The target is a bacterial protein annotated as a glyoxalase/bleomycin resistance protein/dioxygenase.

Target sequence: MKRFHIALAVANLDDSIADYSRRLGQPPSAIVPGKYAMWRTDLLNFSINETPAQAGQLRHVGFEDDSAAAYSSSVDVNGLEWELFSAAEQDARIVSTYGKAVRSTPL

Starting nanobody, numbered sequentially along the chain: QVQLQESGGGLVQTGGSLRLSCKASGRSISNYLVAWSRQAPGKQREFVASIDPDDSSTYYSGSVKGRFTVSRDNAKETVYLQMNDLKPEDSAVYYCAAVDTTPYLDSRYGGVYWGRGTQVTVSS

The predicted pose of the binder on its target:
């Protein structure tokens, strides 16, 4: 396995990017303004979605693993969703979901 | 509005050293977290190193820890990446980024600004 994945709902994306970039010690790897951000550290794939009504809720967890052949998910005994995906599949899903808004590479 | 310009890239032999500079203009970056990332052809961009706005903490990816050192000179509005014991695997375009970590940002890009990059090539 390469990274543990955590997905969190947040109230305000820009405030959360400031807070979590400080805590994680790096800028996001991908940003969709007003909607989404994701960080890849050595061990962590941390993502946030701006959904104010659910702020603070854990949306799902999982593993980013370069050996994963496809996106998959399952639900554990407590109702928590677990995802499995490669970094390349995650990047492709971000682009397909949000299109031109994705900012993950400097101009 | 922050504008970032990287410099100091070039060709170097395995085991050599380079120092990259990230010069900021437009606004002071003294309150920004500044990070270096890199991208080799056909690979995803990866985090390299960063320095907190207070100069209190530095962060390194496992692939560069012990070989690279990030530092900040706020009087010059510049962040440096000292790269020692360079390896062919370090060959990439290196980018700096600045993150405004103050609350209540009004930015379309979440307060993250990127430079244009500088090429580092490590020959075997």
């Amino acid at each position: 396995m390469k990274r543990f994945h955590i997905a969190l709902a947040v109230a305000n994306l820009d405030d959360s990017i400031a807070d979590y970039s400080r805590r994680l010690g790096q800028p996001p790897s991908a940003i969709v303004p007003g909607k989404y951000a994701m960080w890849r550290t050595d061990l962590l794939n941390f993502s946030i979605n701006e959904t104010p009504a659910q702020a603070g809720q854990l949306r799902h967890v999982g593993f980013e693993d370069d050996s994963a052949a496809a996106y998959s998910s399952s639900v554990d005994v407590n109702g928590l969703e677990w995802e499995l995906f490669s970094a390349a599949e995650q990047d492709a899903r971000i682009v397909s979901t949000y299109g031109k808004a994705v900012r993950s590479t400097p101009l | 509005q922050v504008q970032l310009q990287e410099s100091g890239g070039g060709l170097v032999q395995t085991g050599g050293s380079l120092r990259l500079s990230c010069k900021a203009s437009g606004r002071s970056i003294s309150n920004y977290l500044v990070a270096w990332s890199r991208q080799a052809p056909g690979k995803q961009r990866e985090f390299v190193a960063s320095i907190d706005p207070d100069d209190s903490s530095t962060y390194y990816s496992g692939s560069v820890k012990g070989r690279f050192t990030v530092s900040r000179d706020n009087a010059k509005e510049t962040v440096y990446l000292q790269m020692n014991d360079l390896k062919p695997e370090d060959s990439a375009v290196y980018y700096c980024a600045a993150v405004d970590t103050t609350p209540y940002l009004d930015s379309r890009y979440g307060g993250v600004y990127w430079g244009r990059g500088t090429q580092v090539t490590v020959s075997s």

Every structure and every shift in binding described here is computed, not measured.

Would D100F be predicted to mature affinity?

Prediction: No, it erodes affinity. Asp100, in the binder's CDR3, only grazes target Ala18, and the phenylalanine mutant cannot be placed reliably on the target. So faint a contact does not explain the loss, though the bulky ring may disturb the loop.

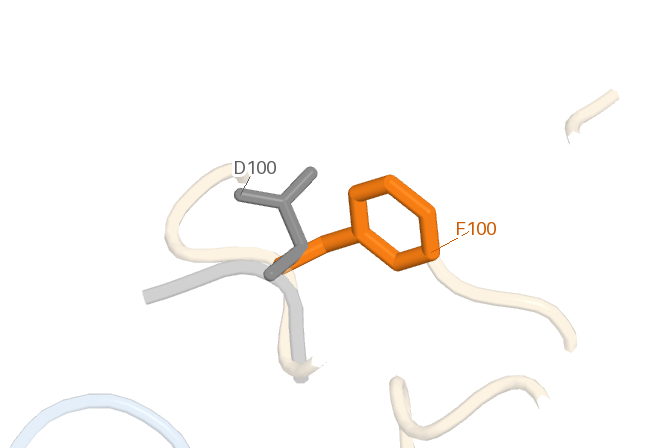
D100F, with no target residue near enough to draw; close-ups show old side chains in gray, new ones in orange and target residues in blue. These views use one predicted model apiece and draw its polar contacts as dashes; a bond that most other predictions lack is treated as absent in the text.

Weaker or stronger in the model: the binder with Y104H?

Prediction: Neither. At this CDR3 position, tyrosine and histidine both just brush target Asp15, so exchanging the rings appears to matter little.

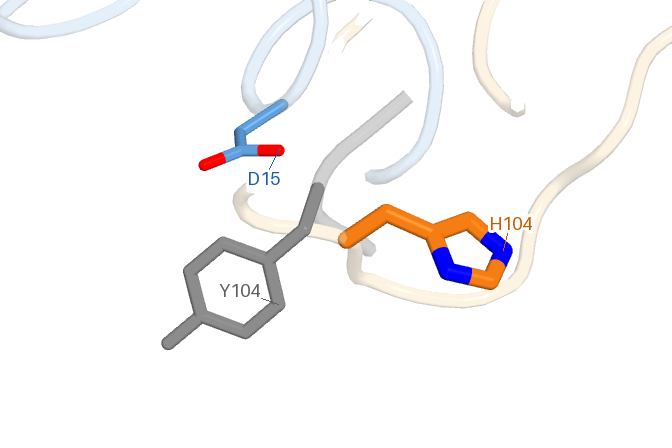
Y104H beside target Asp15.

Is the D52E+Y104R mutant predicted to improve on the parent sequence?

Prediction: No, roughly equal. In CDR2, Glu52 skims target Arg22 as the aspartate did. Binder Arg104 forms a salt bridge with target Asp15, while framework Arg45 trades its hydrogen bond to the backbone of target Ser104 for packing against target Leu107. The new charge pair comes with no net gain.

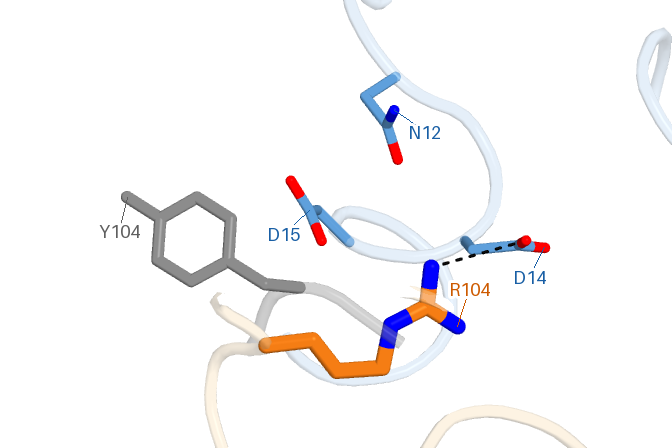
Y104R with target Asn12, Asp14 and Asp15.

Would P103K count as an affinity-maturing change in the model?

Prediction: No, it erodes affinity severely. Pro103 of CDR3 has only a glancing contact with target Asp15. Lysine could in principle pair with that acid, but the mutant has no dependable pose. Proline's rigidity may be needed to shape the loop.

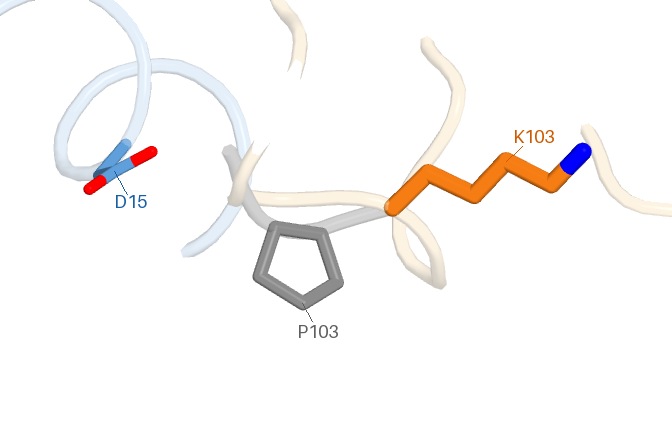
P103K beside target Asp15.

Is the binder with P53G+T101V expected to be weaker or stronger?

Prediction: Neither. CDR2 loses the packing of Pro53 against target Arg22. In CDR3, Val101 keeps threonine's contact with that arginine and adds target Ser21, on the same helix. The loss and gain may cancel, or both may be minor.

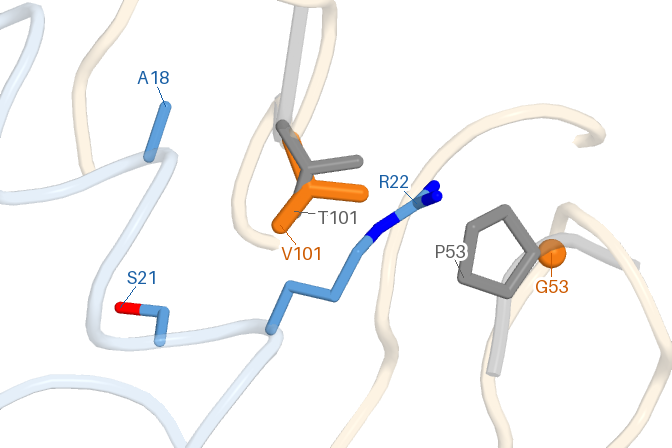
P53G+T101V with target Ala18, Ser21 and Arg22.

Would you kindly say whether Y104R alone is predicted to beat the parent sequence?

Prediction: No, they are about level. This time the arginine merely grazes target Asp15, as tyrosine does, so the salt bridge seen earlier looks unreliable.

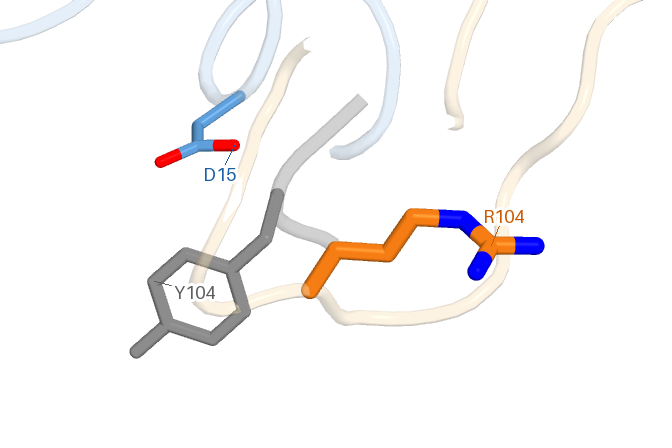
Y104R beside target Asp15.

Does S107Q mature the computed affinity?

Prediction: No, affinity stays flat. Ser107 of CDR3 lies at the edge of target Asp14, and the longer glutamine finds no lasting partner. There seems to be little here to lose.

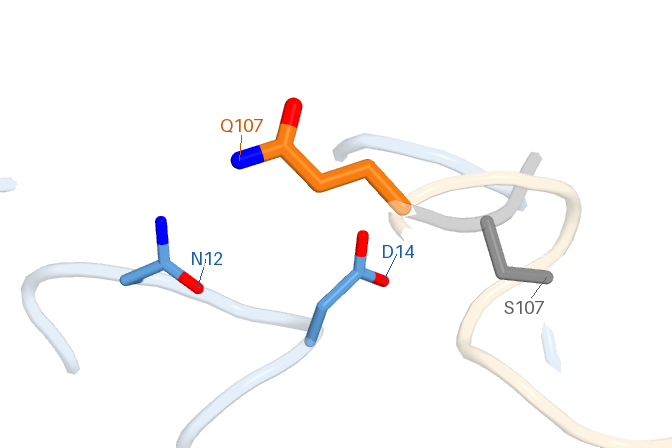
S107Q with target Asn12 and Asp14.

Weaker or stronger, by prediction: the binder with L33F+G111K?

Prediction: Much weaker. In the parent sequence, Leu33 of CDR1 rests against Gly25 and Gln26 in a target loop, while Gly111 of CDR3 makes no stable contact. The mutant has no trustworthy pose. Phenylalanine may crowd that loop, but the lysine could also be responsible.

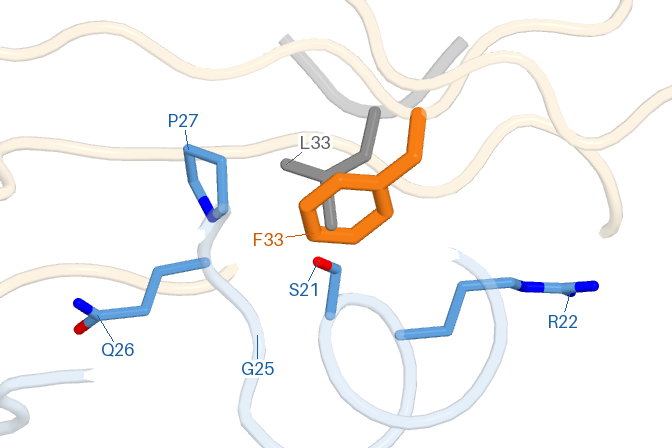
L33F with target Ser21, Arg22, Gly25, Gln26 and Pro27.

Is R108V+V112Y predicted to be an improvement on the parent sequence?

Prediction: No, roughly equal. In CDR3, Val108 gives up arginine's faint contact with target Pro33. Tyr112 keeps valine's packing on target Ile31, reaches target Pro27 and Pro28, and hydrogen-bonds to the latter's backbone. Binder Tyr109 also gains target Asp14.

In the framework, Gln44 loses its hydrogen bond to target Asp91, and Arg45 shifts its backbone bonding from target Ser104 to Thr105 and Pro106. The interface is rearranged without evident benefit.

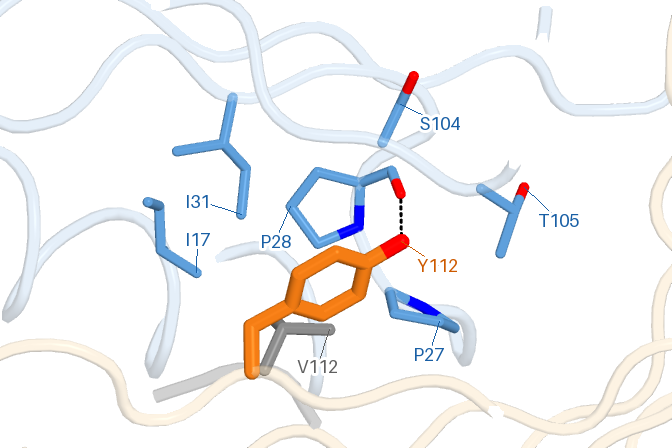
V112Y with target residues including Pro27, Pro28 and Ile31.

Would S50G be considered affinity-maturing in the model?

Prediction: No, it erodes affinity sharply. Ser50 of CDR2 hydrogen-bonds to the backbone of target Gly25. Glycine has no hydroxyl to offer, and the mutant lacks a credible pose, suggesting that this bond helps anchor the binder.

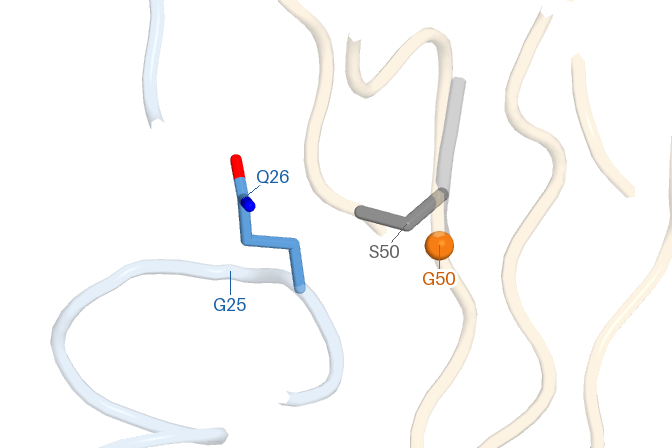
S50G with target Gly25 and Gln26.

Does T102S+G111L make predicted binding weaker or stronger?

Prediction: Stronger, and this mutant becomes the parent sequence. In CDR3, Ser102 brushes target Ala18 just as threonine did. Where glycine had no stable contact, Leu111 packs against Asp14 and Ile17 of the target helix. Binder Leu105 also settles against Asp14, while binder Asp54 loses its salt bridge to target Arg22. Covering the nonpolar Ile17 is a plausible source of the gain, although the two changes are not separated.

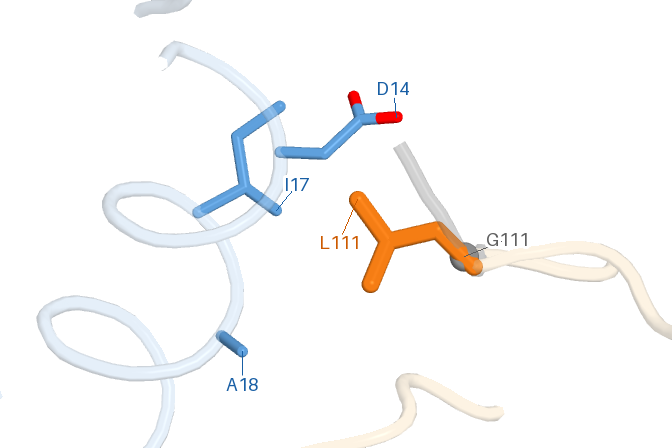
G111L with target Asp14, Ile17 and Ala18.

With respect to the target, is Y104R+R108G predicted to improve on the parent sequence?

Prediction: No, a large step backward. Neither Tyr104 nor Arg108 of CDR3 holds a steady target contact in this parent, yet the mutant cannot be positioned with confidence. Lost contacts do not explain this. Y104R was neutral earlier, so glycine may loosen the loop, but the parent has since changed.

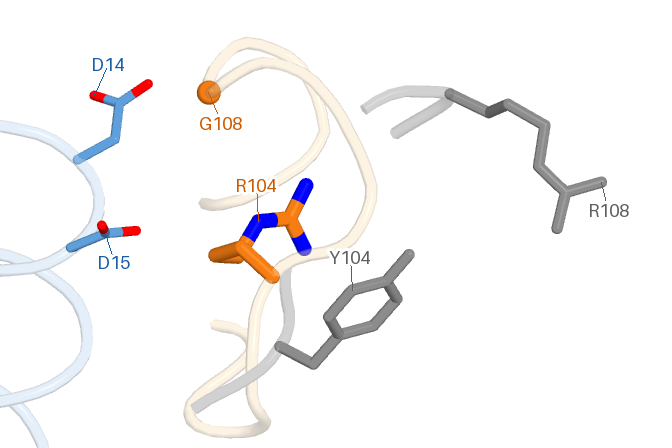
Y104R+R108G laid onto the parent's pose, with target Asp14 and Asp15.

Would L111M+V112G be expected to mature affinity?

Prediction: No, it erodes affinity heavily. Binder Leu111 packs on target Asp14 and Ile17, and binder Val112 on Ile31 in a target strand. The mutant yields no reliable pose. Methionine stays hydrophobic whereas glycine removes a side chain, making V112G the likelier cause, though neither is tested alone.

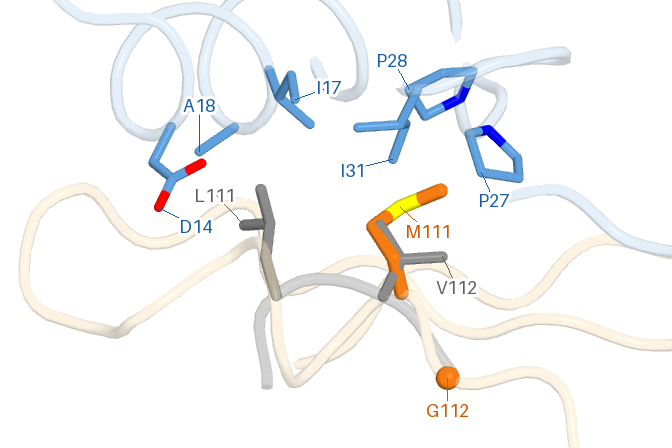
L111M+V112G laid onto the parent's pose, with target residues including Asp14, Ile17 and Ile31.

Weaker or stronger, as computed: the binder with L105R?

Prediction: Stronger, and the change joins the parent sequence. Leu105 of CDR3 packs against target Asp14 and Ala18, whereas arginine only lightly touches these and target Asp15. Closer packing therefore does not explain the gain. A positive charge probably suits this acidic end of the helix better than leucine does.

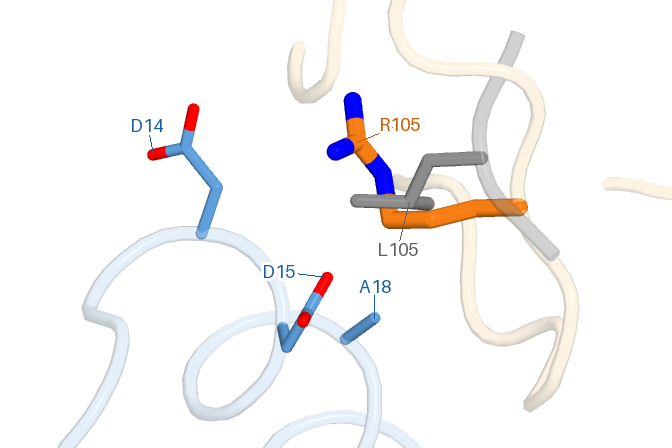
L105R with target Asp14, Asp15 and Ala18.

Could you say whether S50N+V99P is predicted to outdo the parent sequence?

Prediction: No, it falls far behind. The changes replace the CDR2 serine bonded to target Gly25 and the CDR3 valine nestled against target Ser21 and Pro27, and no convincing pose remains. Asparagine may be too long for serine's bond, or proline may distort the base of CDR3.

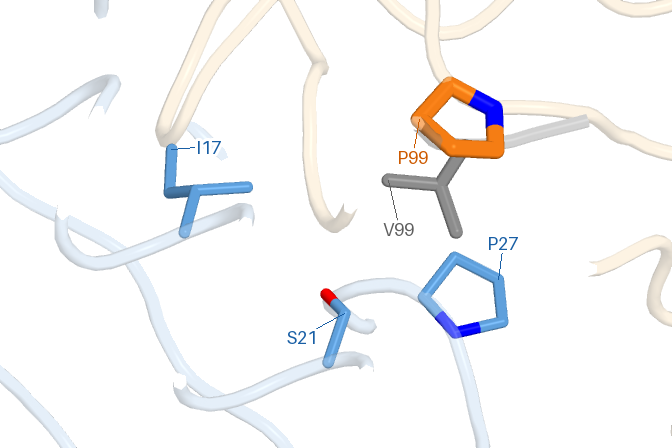
V99P laid onto the parent's pose, with target Ile17, Ser21 and Pro27.

Is D52S an affinity-maturing change, by prediction?

Prediction: Yes, it matures affinity and is carried forward. Neither aspartate nor serine at this CDR2 position touches the target consistently, so contacts do not account for the gain. An indirect effect on loop shape or charge is possible.

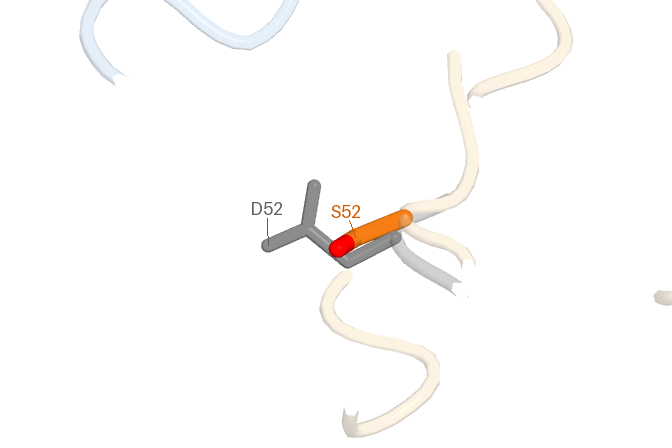
D52S, with no target residue near enough to draw.

Is the binder with S28T+L111K modelled as weaker or stronger?

Prediction: Weaker. Position 28 in CDR1 has no steady target contact with either residue. Binder Lys111 forms a salt bridge with target Asp14 but gives up leucine's packing on Ile17. Binder Tyr109 gains target Asp15 and Ala18, while binder Val99 loses target Ser21 and Pro27. The charge pair seems a poor trade for nonpolar packing, though S28T cannot be excluded as a cause.

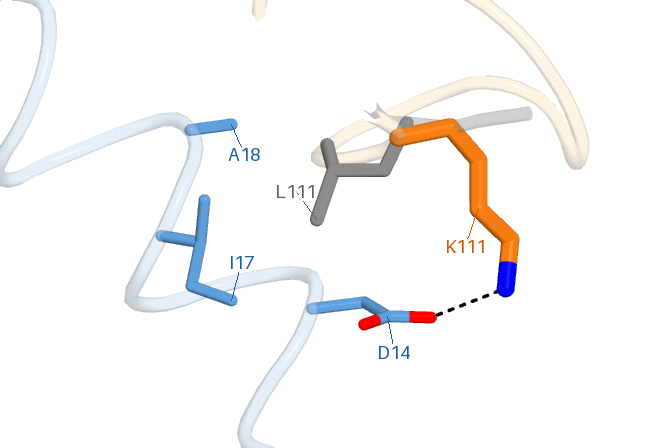
L111K with target Asp14, Ile17 and Ala18.

Is the S50A mutant predicted to be an improvement on the parent sequence?

Prediction: No, a step backward. Binder Ala50 only skims target Gly25, and serine's backbone hydrogen bond is gone. Together with the glycine mutant, this points to the hydroxyl as the useful feature.

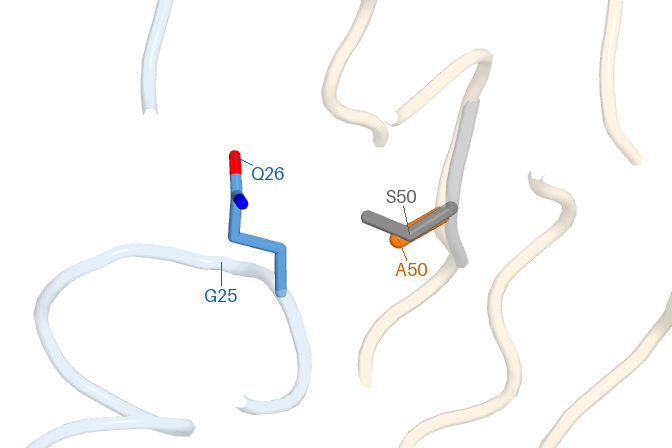
S50A with target Gly25 and Gln26.

The best design carries D52S+T102S+L105R+G111L and is predicted to bind far better than the start, with a confidently modelled interface.

Final sequence: QVQLQESGGGLVQTGGSLRLSCKASGRSISNYLVAWSRQAPGKQREFVASISPDDSSTYYSGSVKGRFTVSRDNAKETVYLQMNDLKPEDSAVYYCAAVDTSPYRDSRYGLVYWGRGTQVTVSS

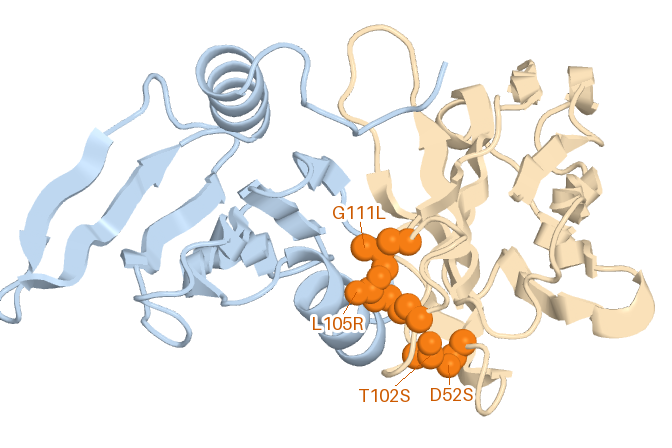
The final complex, with the target pale blue, the binder pale orange and side chains that differ from the start as orange spheres.

Along the target helix, the predictions favor a binder with positive charge at position 105 and a hydrophobic side chain at 111. In the final model, binder Arg105 packs on target Asp14 and Ala18 and forms a salt bridge with Asp15, Leu111 covers target Asp14 and Ile17, and Thr101 meets target Ser21 and Arg22.

At the target's Gly25 to Pro27 loop, they favor binder Ser50 for its hydrogen bond, with Leu33, Ala35, Phe47, Tyr59 and Val99 packing nearby. Binder position 112 appears to need a side chain that covers target Ile31, such as valine or tyrosine, and serine is preferred to aspartate at 52. Framework contacts from Gln44, Arg45, Gly62 and Tyr95 complete the interface but were never varied.

The predictions argue against replacing binder Ser50, and against D100F and P103K. With less certainty, because they came paired with other changes, they disfavor phenylalanine at 33, proline at 99, lysine at 111 and glycine at 108 or 112. A new salt bridge is not enough to raise predicted affinity, especially where nonpolar packing is lost with it.